# Mutating a minibinder against the molybdopterin synthase sulfur carrier subunit

The target is the molybdopterin synthase sulfur carrier subunit from Actinomycetes, or possibly one domain of it.

Target sequence: MQVIRVHYWAAARSAAGVAEEDVDVPGPVTLADLRADLVRRHPESDRLADVIKVCSVVIGDRPVSSSDPGSVLVEPGDTVEFLPPFAGG

Starting binder sequence: SGERERKLKRFERYLEQLPILAMMIDSVIKMIEEAEKKLEEGDEEKKEYLENLKEAEKMLIRAFKRKKRKFEKAKKEVQ

Every structure and effect on binding here is a computed prediction, plausible perhaps, but not measured.

## Trial 1: Phe71 to Tyr

Binding is predicted to improve when the binder's Phe71 becomes Tyr. This mutation on helix 2 adds a hydroxyl, but neither ring makes steady contact with the target, so the contacts do not explain the gain. The variant replaces the starting design as the reference, the best design so far, on which the next trial builds.

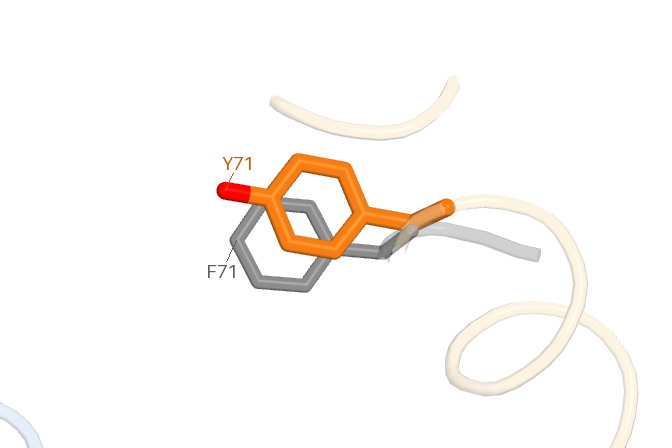
Phe71 to Tyr, with the old side chain gray and the new one orange; target residues, blue in close-ups, are too distant to be drawn here. Throughout, dashed lines are the polar contacts of just the one model drawn; the description keeps to bonds found in a majority of the models.

## Trial 2: Ser27 to Tyr

Relative to the reference, Ser27 to Tyr is predicted to make a far poorer binder. The small serine on helix 1 only grazes the target's Phe86, and the tyrosine variant cannot be placed reliably on the target. There may be too little room here for a large ring.

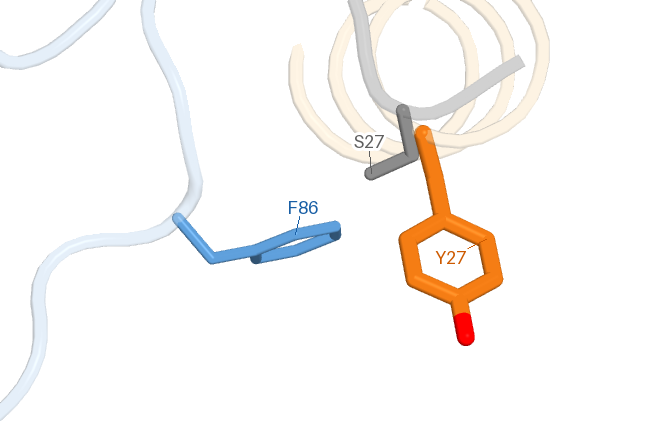
Ser27 to Tyr beside the target's Phe86, with the variant overlaid on the reference pose.

## Trial 3: Ile29 to Val

The Ile29 to Val variant's predicted affinity sinks far below that of the reference. Isoleucine on helix 1 rests against the target's Ser56 and Pro63, and with valine no convincing binding mode emerges. Valine is also branched and nonpolar but has one carbon fewer, which suggests that the extra reach matters.

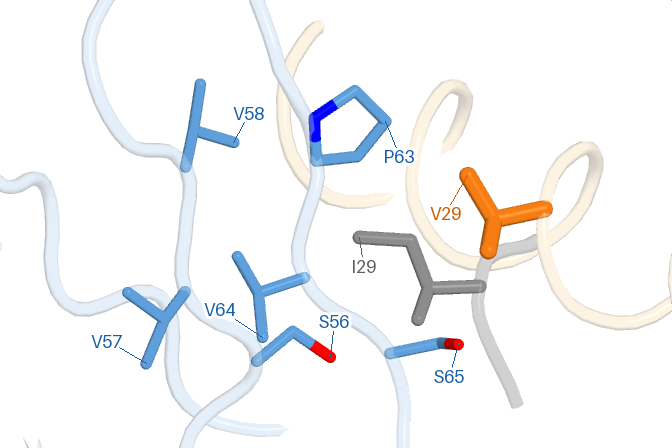
Ile29 to Val, with target residues including Ser56, Val58 and Pro63.

## Trial 4: Glu57 to Arg

Modelled binding improves with Glu57 to Arg. Both side chains lie against the target's Pro63 from helix 2, and no new salt bridge appears. Reversing the charge may suit the wider electrostatic surroundings, though the contacts themselves offer no explanation. Arg57 joins Tyr71 in the reference.

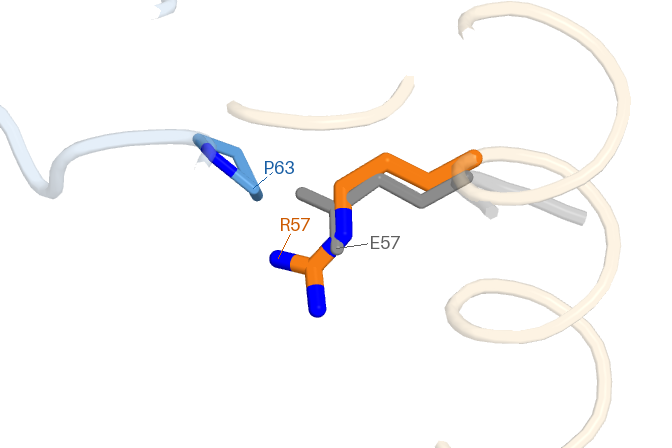
Glu57 to Arg next to the target's Pro63.

## Trial 5: Ile29 to Thr and Lys30 to Arg

Together, Ile29 to Thr and Lys30 to Arg are expected to make a much poorer binder than the reference. Before the change, Ile29 meets the target's Ser56 and Pro63, and Lys30 donates a hydrogen bond to the target's backbone at Val54. Afterward, the binder's placement is uncertain. A shorter, more polar residue at position 29 could be enough to cause this, given the valine result, but arginine may contribute too.

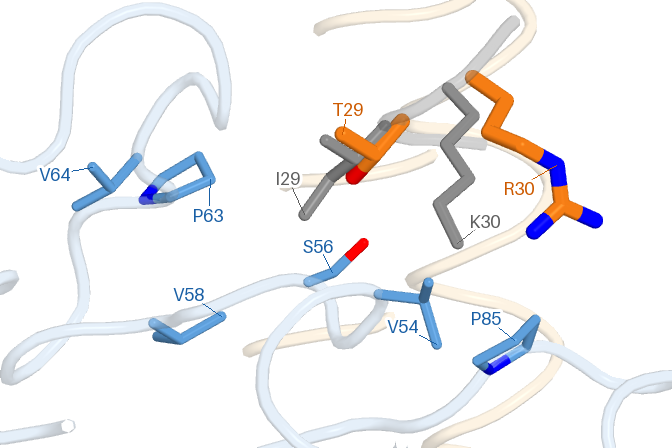
Ile29 to Thr and Lys30 to Arg near the target's Val54, Ser56 and Pro63.

## Trial 6: Ile29 to Val, with Arg57 present

With Ile29 to Val made on the updated reference, computed affinity again drops steeply. Isoleucine's packing against the target's Ser56 and Pro63 gives way to a poorly defined complex. The binder's Arg57 touches the same proline, but apparently cannot make up for the shorter side chain.

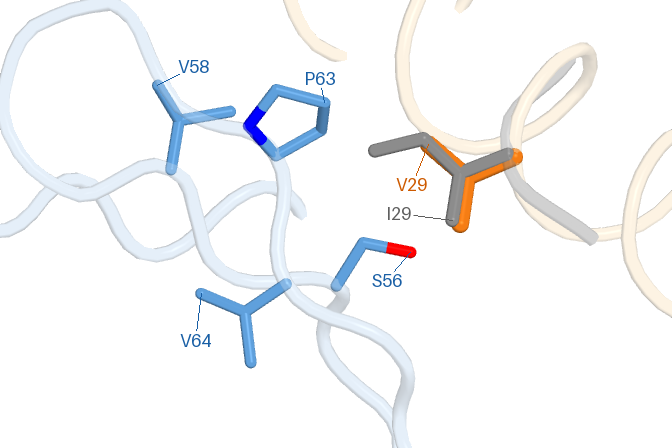
Ile29 to Val overlaid on the reference pose, with the target's Ser56, Val58, Pro63 and Val64.

## Trial 7: Pro19 to Val and Lys30 to Ser

Predicted binding is severely impaired by Pro19 to Val with Lys30 to Ser. In the reference, Pro19 on helix 1 only brushes the target's Trp9 and Ala10, while Lys30 bonds to the target's Val54 backbone. The variant has no dependable placement. Serine is probably too short to keep that hydrogen bond, although this trial cannot separate the two mutations.

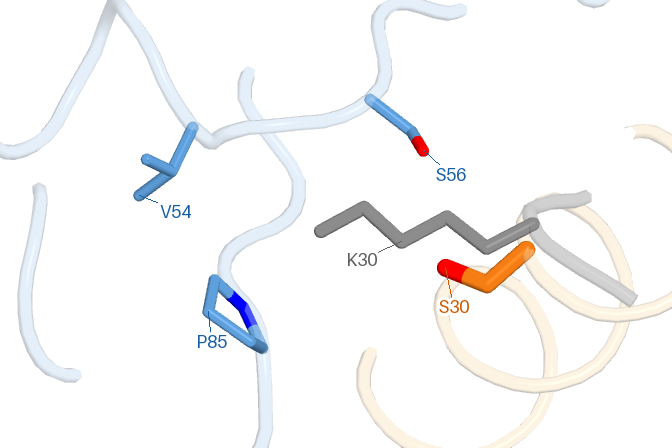
Lys30 to Ser overlaid on the reference pose, near the target's Val54, Ser56 and Pro85.

## Trial 8: Leu15 to Met and Ile61 to Gly

Compared with the reference, Leu15 to Met with Ile61 to Gly gives a far weaker predicted binder. Leu15 on helix 1 makes glancing contact with the target's Arg13, and Ile61 on helix 2 sits against the target's Asp61 and Pro63. How the variant would dock is unclear. Glycine removes a packing side chain and tends to destabilize helices, making it the likelier cause, though an unproven one.

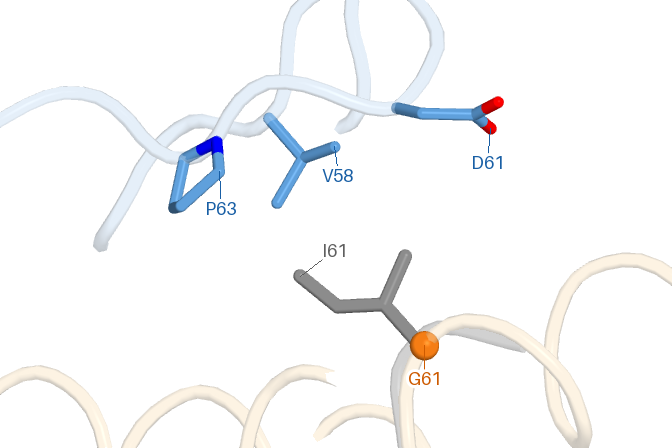
Ile61 to Gly overlaid on the reference pose, with the target's Val58, Asp61 and Pro63.

## Trial 9: Ala22 to Phe

The Ala22 to Phe variant's expected affinity falls far below that of the reference. Alanine's methyl group on helix 1 tucks against the target's Trp9 and Leu83, whereas phenylalanine yields no trustworthy complex. These neighbors suit a nonpolar side chain, but a ring probably needs more space than they leave.

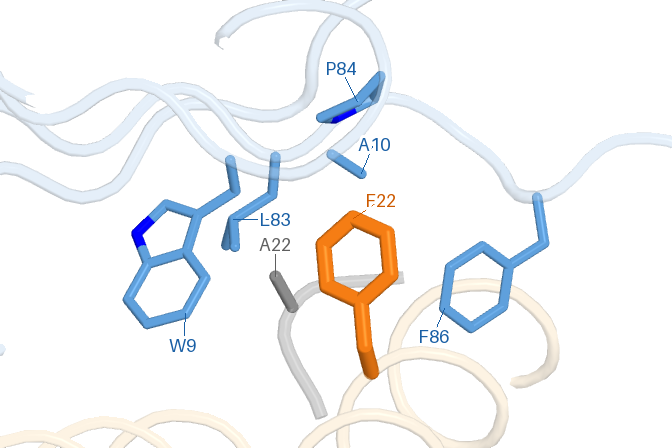
Ala22 to Phe among target residues including Trp9, Leu83 and Pro84.

## Trial 10: Met23 to Val and Phe64 to Trp

Binding is predicted to suffer greatly under Met23 to Val and Phe64 to Trp. Met23 on helix 1 lies along the target's Ala10, Pro84, Pro85 and Phe86, and Phe64 on helix 2 meets the target's Trp9 and Glu81. The variant's contacts are too uncertain to read. Valine's branching may sit badly in the helix, tryptophan may crowd its neighbors, or both.

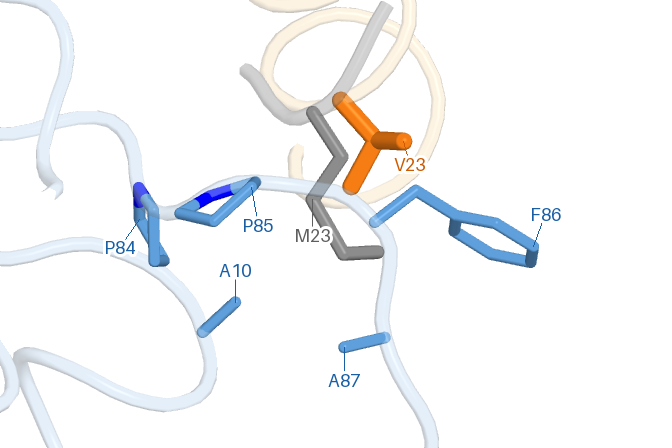
Met23 to Val, with the target's Ala10 and its loop from Pro84 to Ala87.

## Trial 11: Ile25 to Tyr and Arg57 to Leu

Relative to the reference, Ile25 to Tyr with Arg57 to Leu is modelled as a much poorer binder. Ile25 on helix 1 touches the target's Leu83, and Arg57 touches the target's Pro63. Once both change, no clear binding mode remains. Crowding by tyrosine is plausible, but so is a cost from losing arginine, and neither mutation is tested alone.

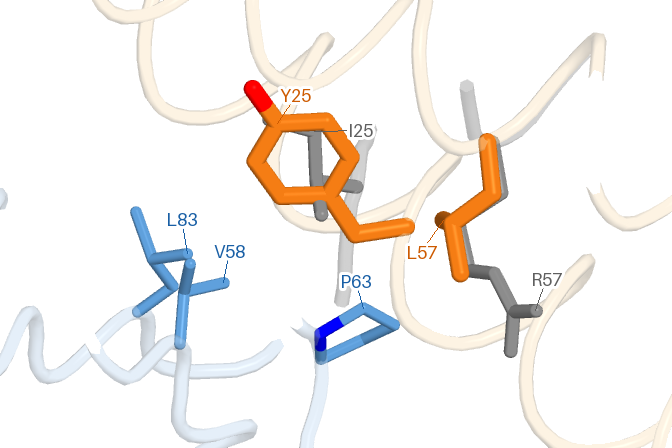
Ile25 to Tyr and Arg57 to Leu, with the target's Val58, Pro63 and Leu83.

## Trial 12: Lys30 to Leu

With Lys30 to Leu, predicted affinity lands far below the reference level. Lysine's amino group hydrogen-bonds to the backbone of the target's Val54. Leucine's side chain has no donor, and the variant cannot be positioned with confidence. This trial isolates position 30, suggesting that the bond matters and that losing lysine may also have contributed in trials 5 and 7.

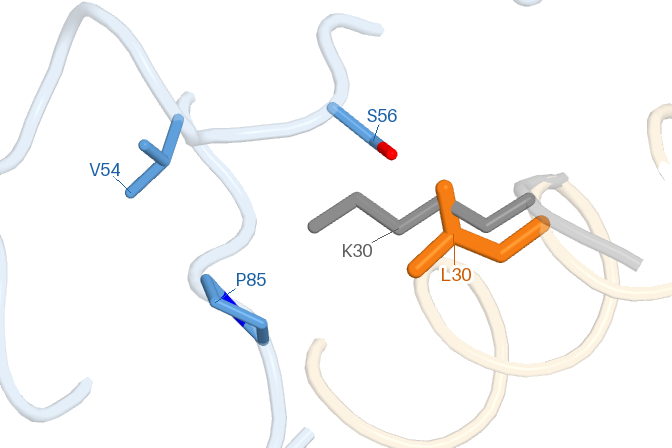
Lys30 to Leu near the target's Val54, Ser56 and Pro85.

## Trial 13: Asp26 to Ile and Ile61 to Tyr

Computed binding is heavily impaired by Asp26 to Ile with Ile61 to Tyr. Asp26 on helix 1 hydrogen-bonds to the backbone and side chain of the target's Ser56 and nestles against its Leu83, Pro84 and Pro85. The binder's Ile61 leans on the target's Asp61 and Pro63. The variant lacks a reliable docked structure. Isoleucine cannot replace aspartate's hydrogen bonds, and tyrosine may be too bulky, so either could be responsible.

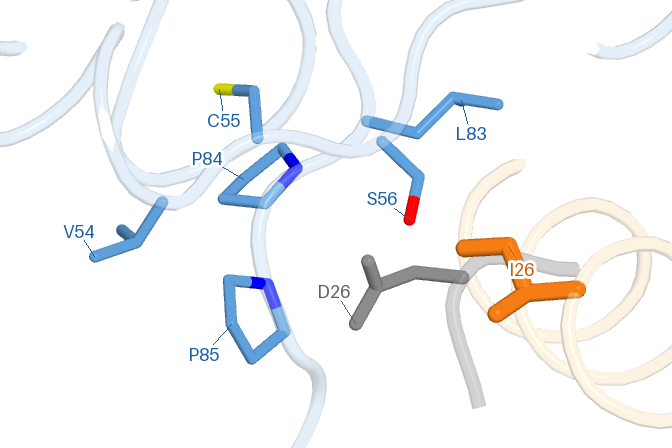
Asp26 to Ile, with target residues including Ser56, Leu83, Pro84 and Pro85.

## Trial 14: Lys68 to Met

Lys68 to Met is predicted to make a far poorer binder than the reference. From helix 2, lysine lies against the target's His7 and Trp9, hydrogen-bonds to that histidine and forms a salt bridge with the target's Glu81. Methionine keeps only the tryptophan contact. Since both side chains are long and flexible, the loss most likely reflects the missing charged tip.

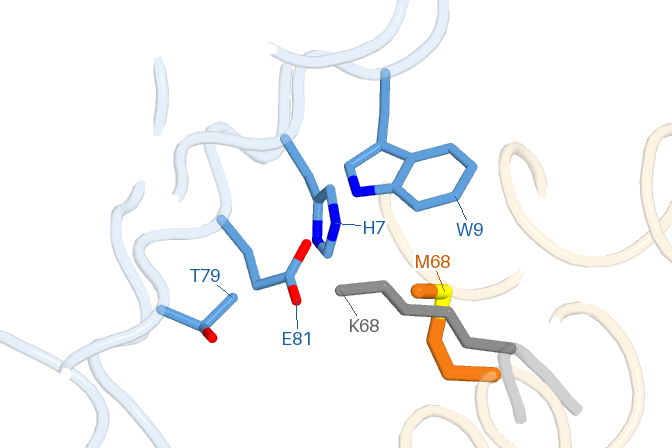
Lys68 to Met facing the target's His7, Trp9, Thr79 and Glu81.

## Trial 15: Met23 to Tyr

The Met23 to Tyr variant's modelled affinity sinks below that of the reference. Tyrosine keeps methionine's target partners, Ala10, Pro84, Pro85 and Phe86, but the binder's neighboring Met24 loses its contact with that phenylalanine. The stiff, larger ring may disturb the fit against this loop.

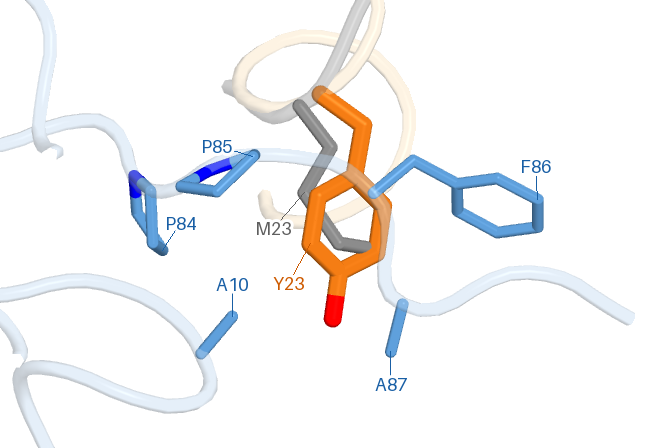
Met23 to Tyr beside the target's Ala10, Pro84, Pro85 and Phe86.

## Trial 16: Pro19 to Asp and Met24 to Phe

Predicted binding improves greatly under Pro19 to Asp and Met24 to Phe. Where proline only skims the target's Trp9 and Ala10, aspartate settles against that alanine, hydrogen-bonds to its backbone and forms a salt bridge with the target's Arg13. Phe24, like methionine before it, rests on the target's Phe86, now pairing aromatic rings. Elsewhere, the binder's Leu15 gains packing against the target's Trp9 and Arg13, and its Tyr71 reaches the same tryptophan.

Removing proline may also let helix 1 take a more regular shape. The new polar contacts are an appealing explanation, but the credit belongs to the pair, and both mutations enter the reference.

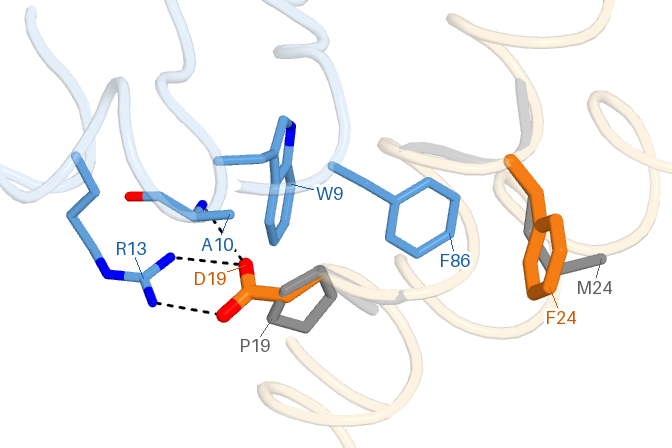
Pro19 to Asp and Met24 to Phe, with the target's Trp9, Ala10, Arg13 and Phe86.

## Trial 17: Met23 to Gly

Relative to the new reference, Met23 to Gly is predicted to give a roughly equivalent binder. Methionine's packing against the target's Ala10, Pro84, Pro85 and Phe86 dwindles to light contact with Pro84 and Phe86, while the binder's Phe64 gains contact with the target's Leu83. A well-packed side chain can thus appear dispensable, at least in this background. The reference keeps Met23.

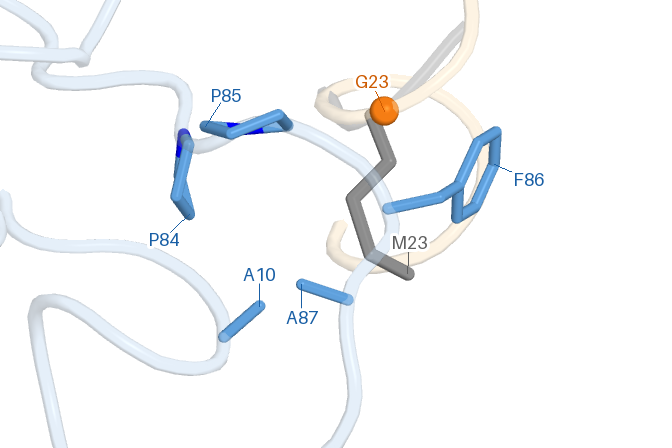
Met23 to Gly, with the target's Ala10 and its loop from Pro84 to Ala87.

## Trial 18: Ala22 to Gly and Glu33 to Tyr

With Ala22 to Gly and Glu33 to Tyr, expected affinity stays about level with the reference. Position 22 goes from packing against the target's Trp9 and Leu83 to grazing its Leu83 and Pro84. Farther along helix 1, position 33 trades hydrogen bonds to the target's Ser66 for packing against its Ser66 and Ser67. The binder's Phe64 also gains the target's Leu83, while the binder's Met23 loses the target's Pro84. The mutations may each be neutral or may offset one another, and neither is kept.

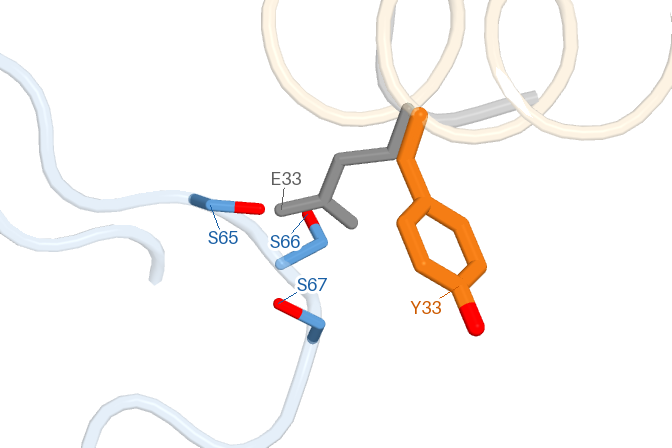
Glu33 to Tyr beside the target's Ser65, Ser66 and Ser67.

## Trial 19: Lys75 to Arg

Modelled binding is essentially preserved under Lys75 to Arg. Both residues, near the end of helix 2, form a salt bridge with the target's Glu20. Arginine avoids lysine's close approach to the target's positively charged Arg5, but this brings no clear benefit, and Lys75 stays.

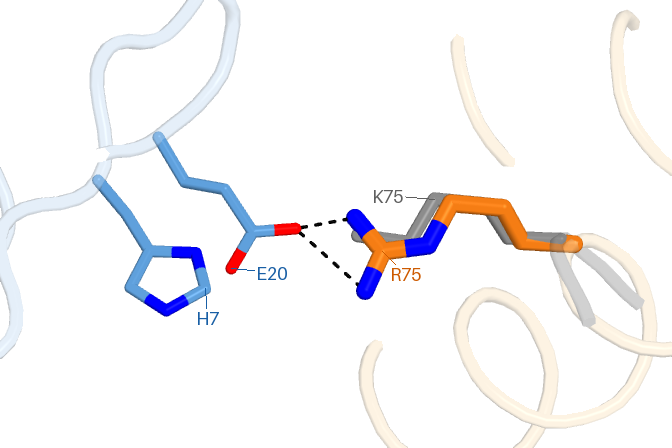
Lys75 to Arg, with the target's His7 and Glu20.

## The final design

The best design overall is the variant from trial 16, carrying Pro19 to Asp, Met24 to Phe, Glu57 to Arg and Phe71 to Tyr. It is predicted to bind far better than the starting design, and its interface is modelled with confidence.

Final binder sequence: SGERERKLKRFERYLEQLDILAMFIDSVIKMIEEAEKKLEEGDEEKKEYLENLKEARKMLIRAFKRKKRKYEKAKKEVQ

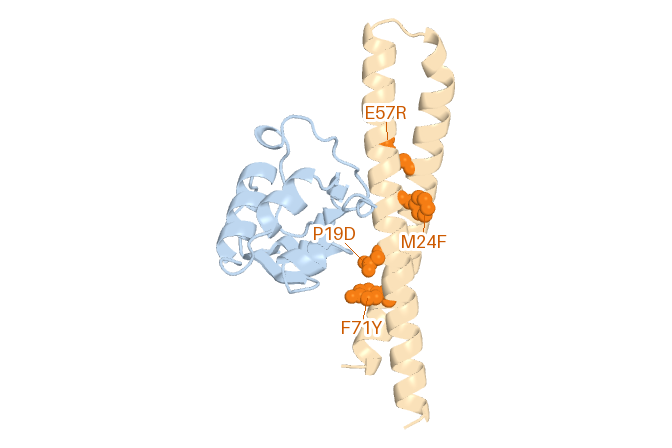
The whole final complex, with the target pale blue, the binder pale orange and side chains that differ from the start as orange spheres.

## What this target wants from a binder

The predictions favor well-placed polar groups. The clearest cases are the binder's Lys30, reaching the target's Val54 backbone, and its Lys68, pairing with the target's Glu81. Aspartate also appears to suit binder position 26, facing the target's Ser56, and position 19, facing its Ala10 and Arg13, although both readings rest on paired mutations.

For packing, the predictions favor a close match in size: a small residue at binder position 22 against the target's Trp9 and Leu83, and isoleucine at 29 against its Ser56 and Pro63. The binder's Phe24, Ile25, Ile61 and Phe64 extend this nonpolar surface, though their individual contributions are unresolved. Its Arg57 and Tyr71 are each favored for less obvious reasons, while position 23 tolerates glycine in the final background and position 75 takes lysine or arginine.

The predictions argue against aromatic bulk at binder positions 22, 23 and 27, a shorter side chain at 29, and nonpolar replacements for the lysines at 30 and 68.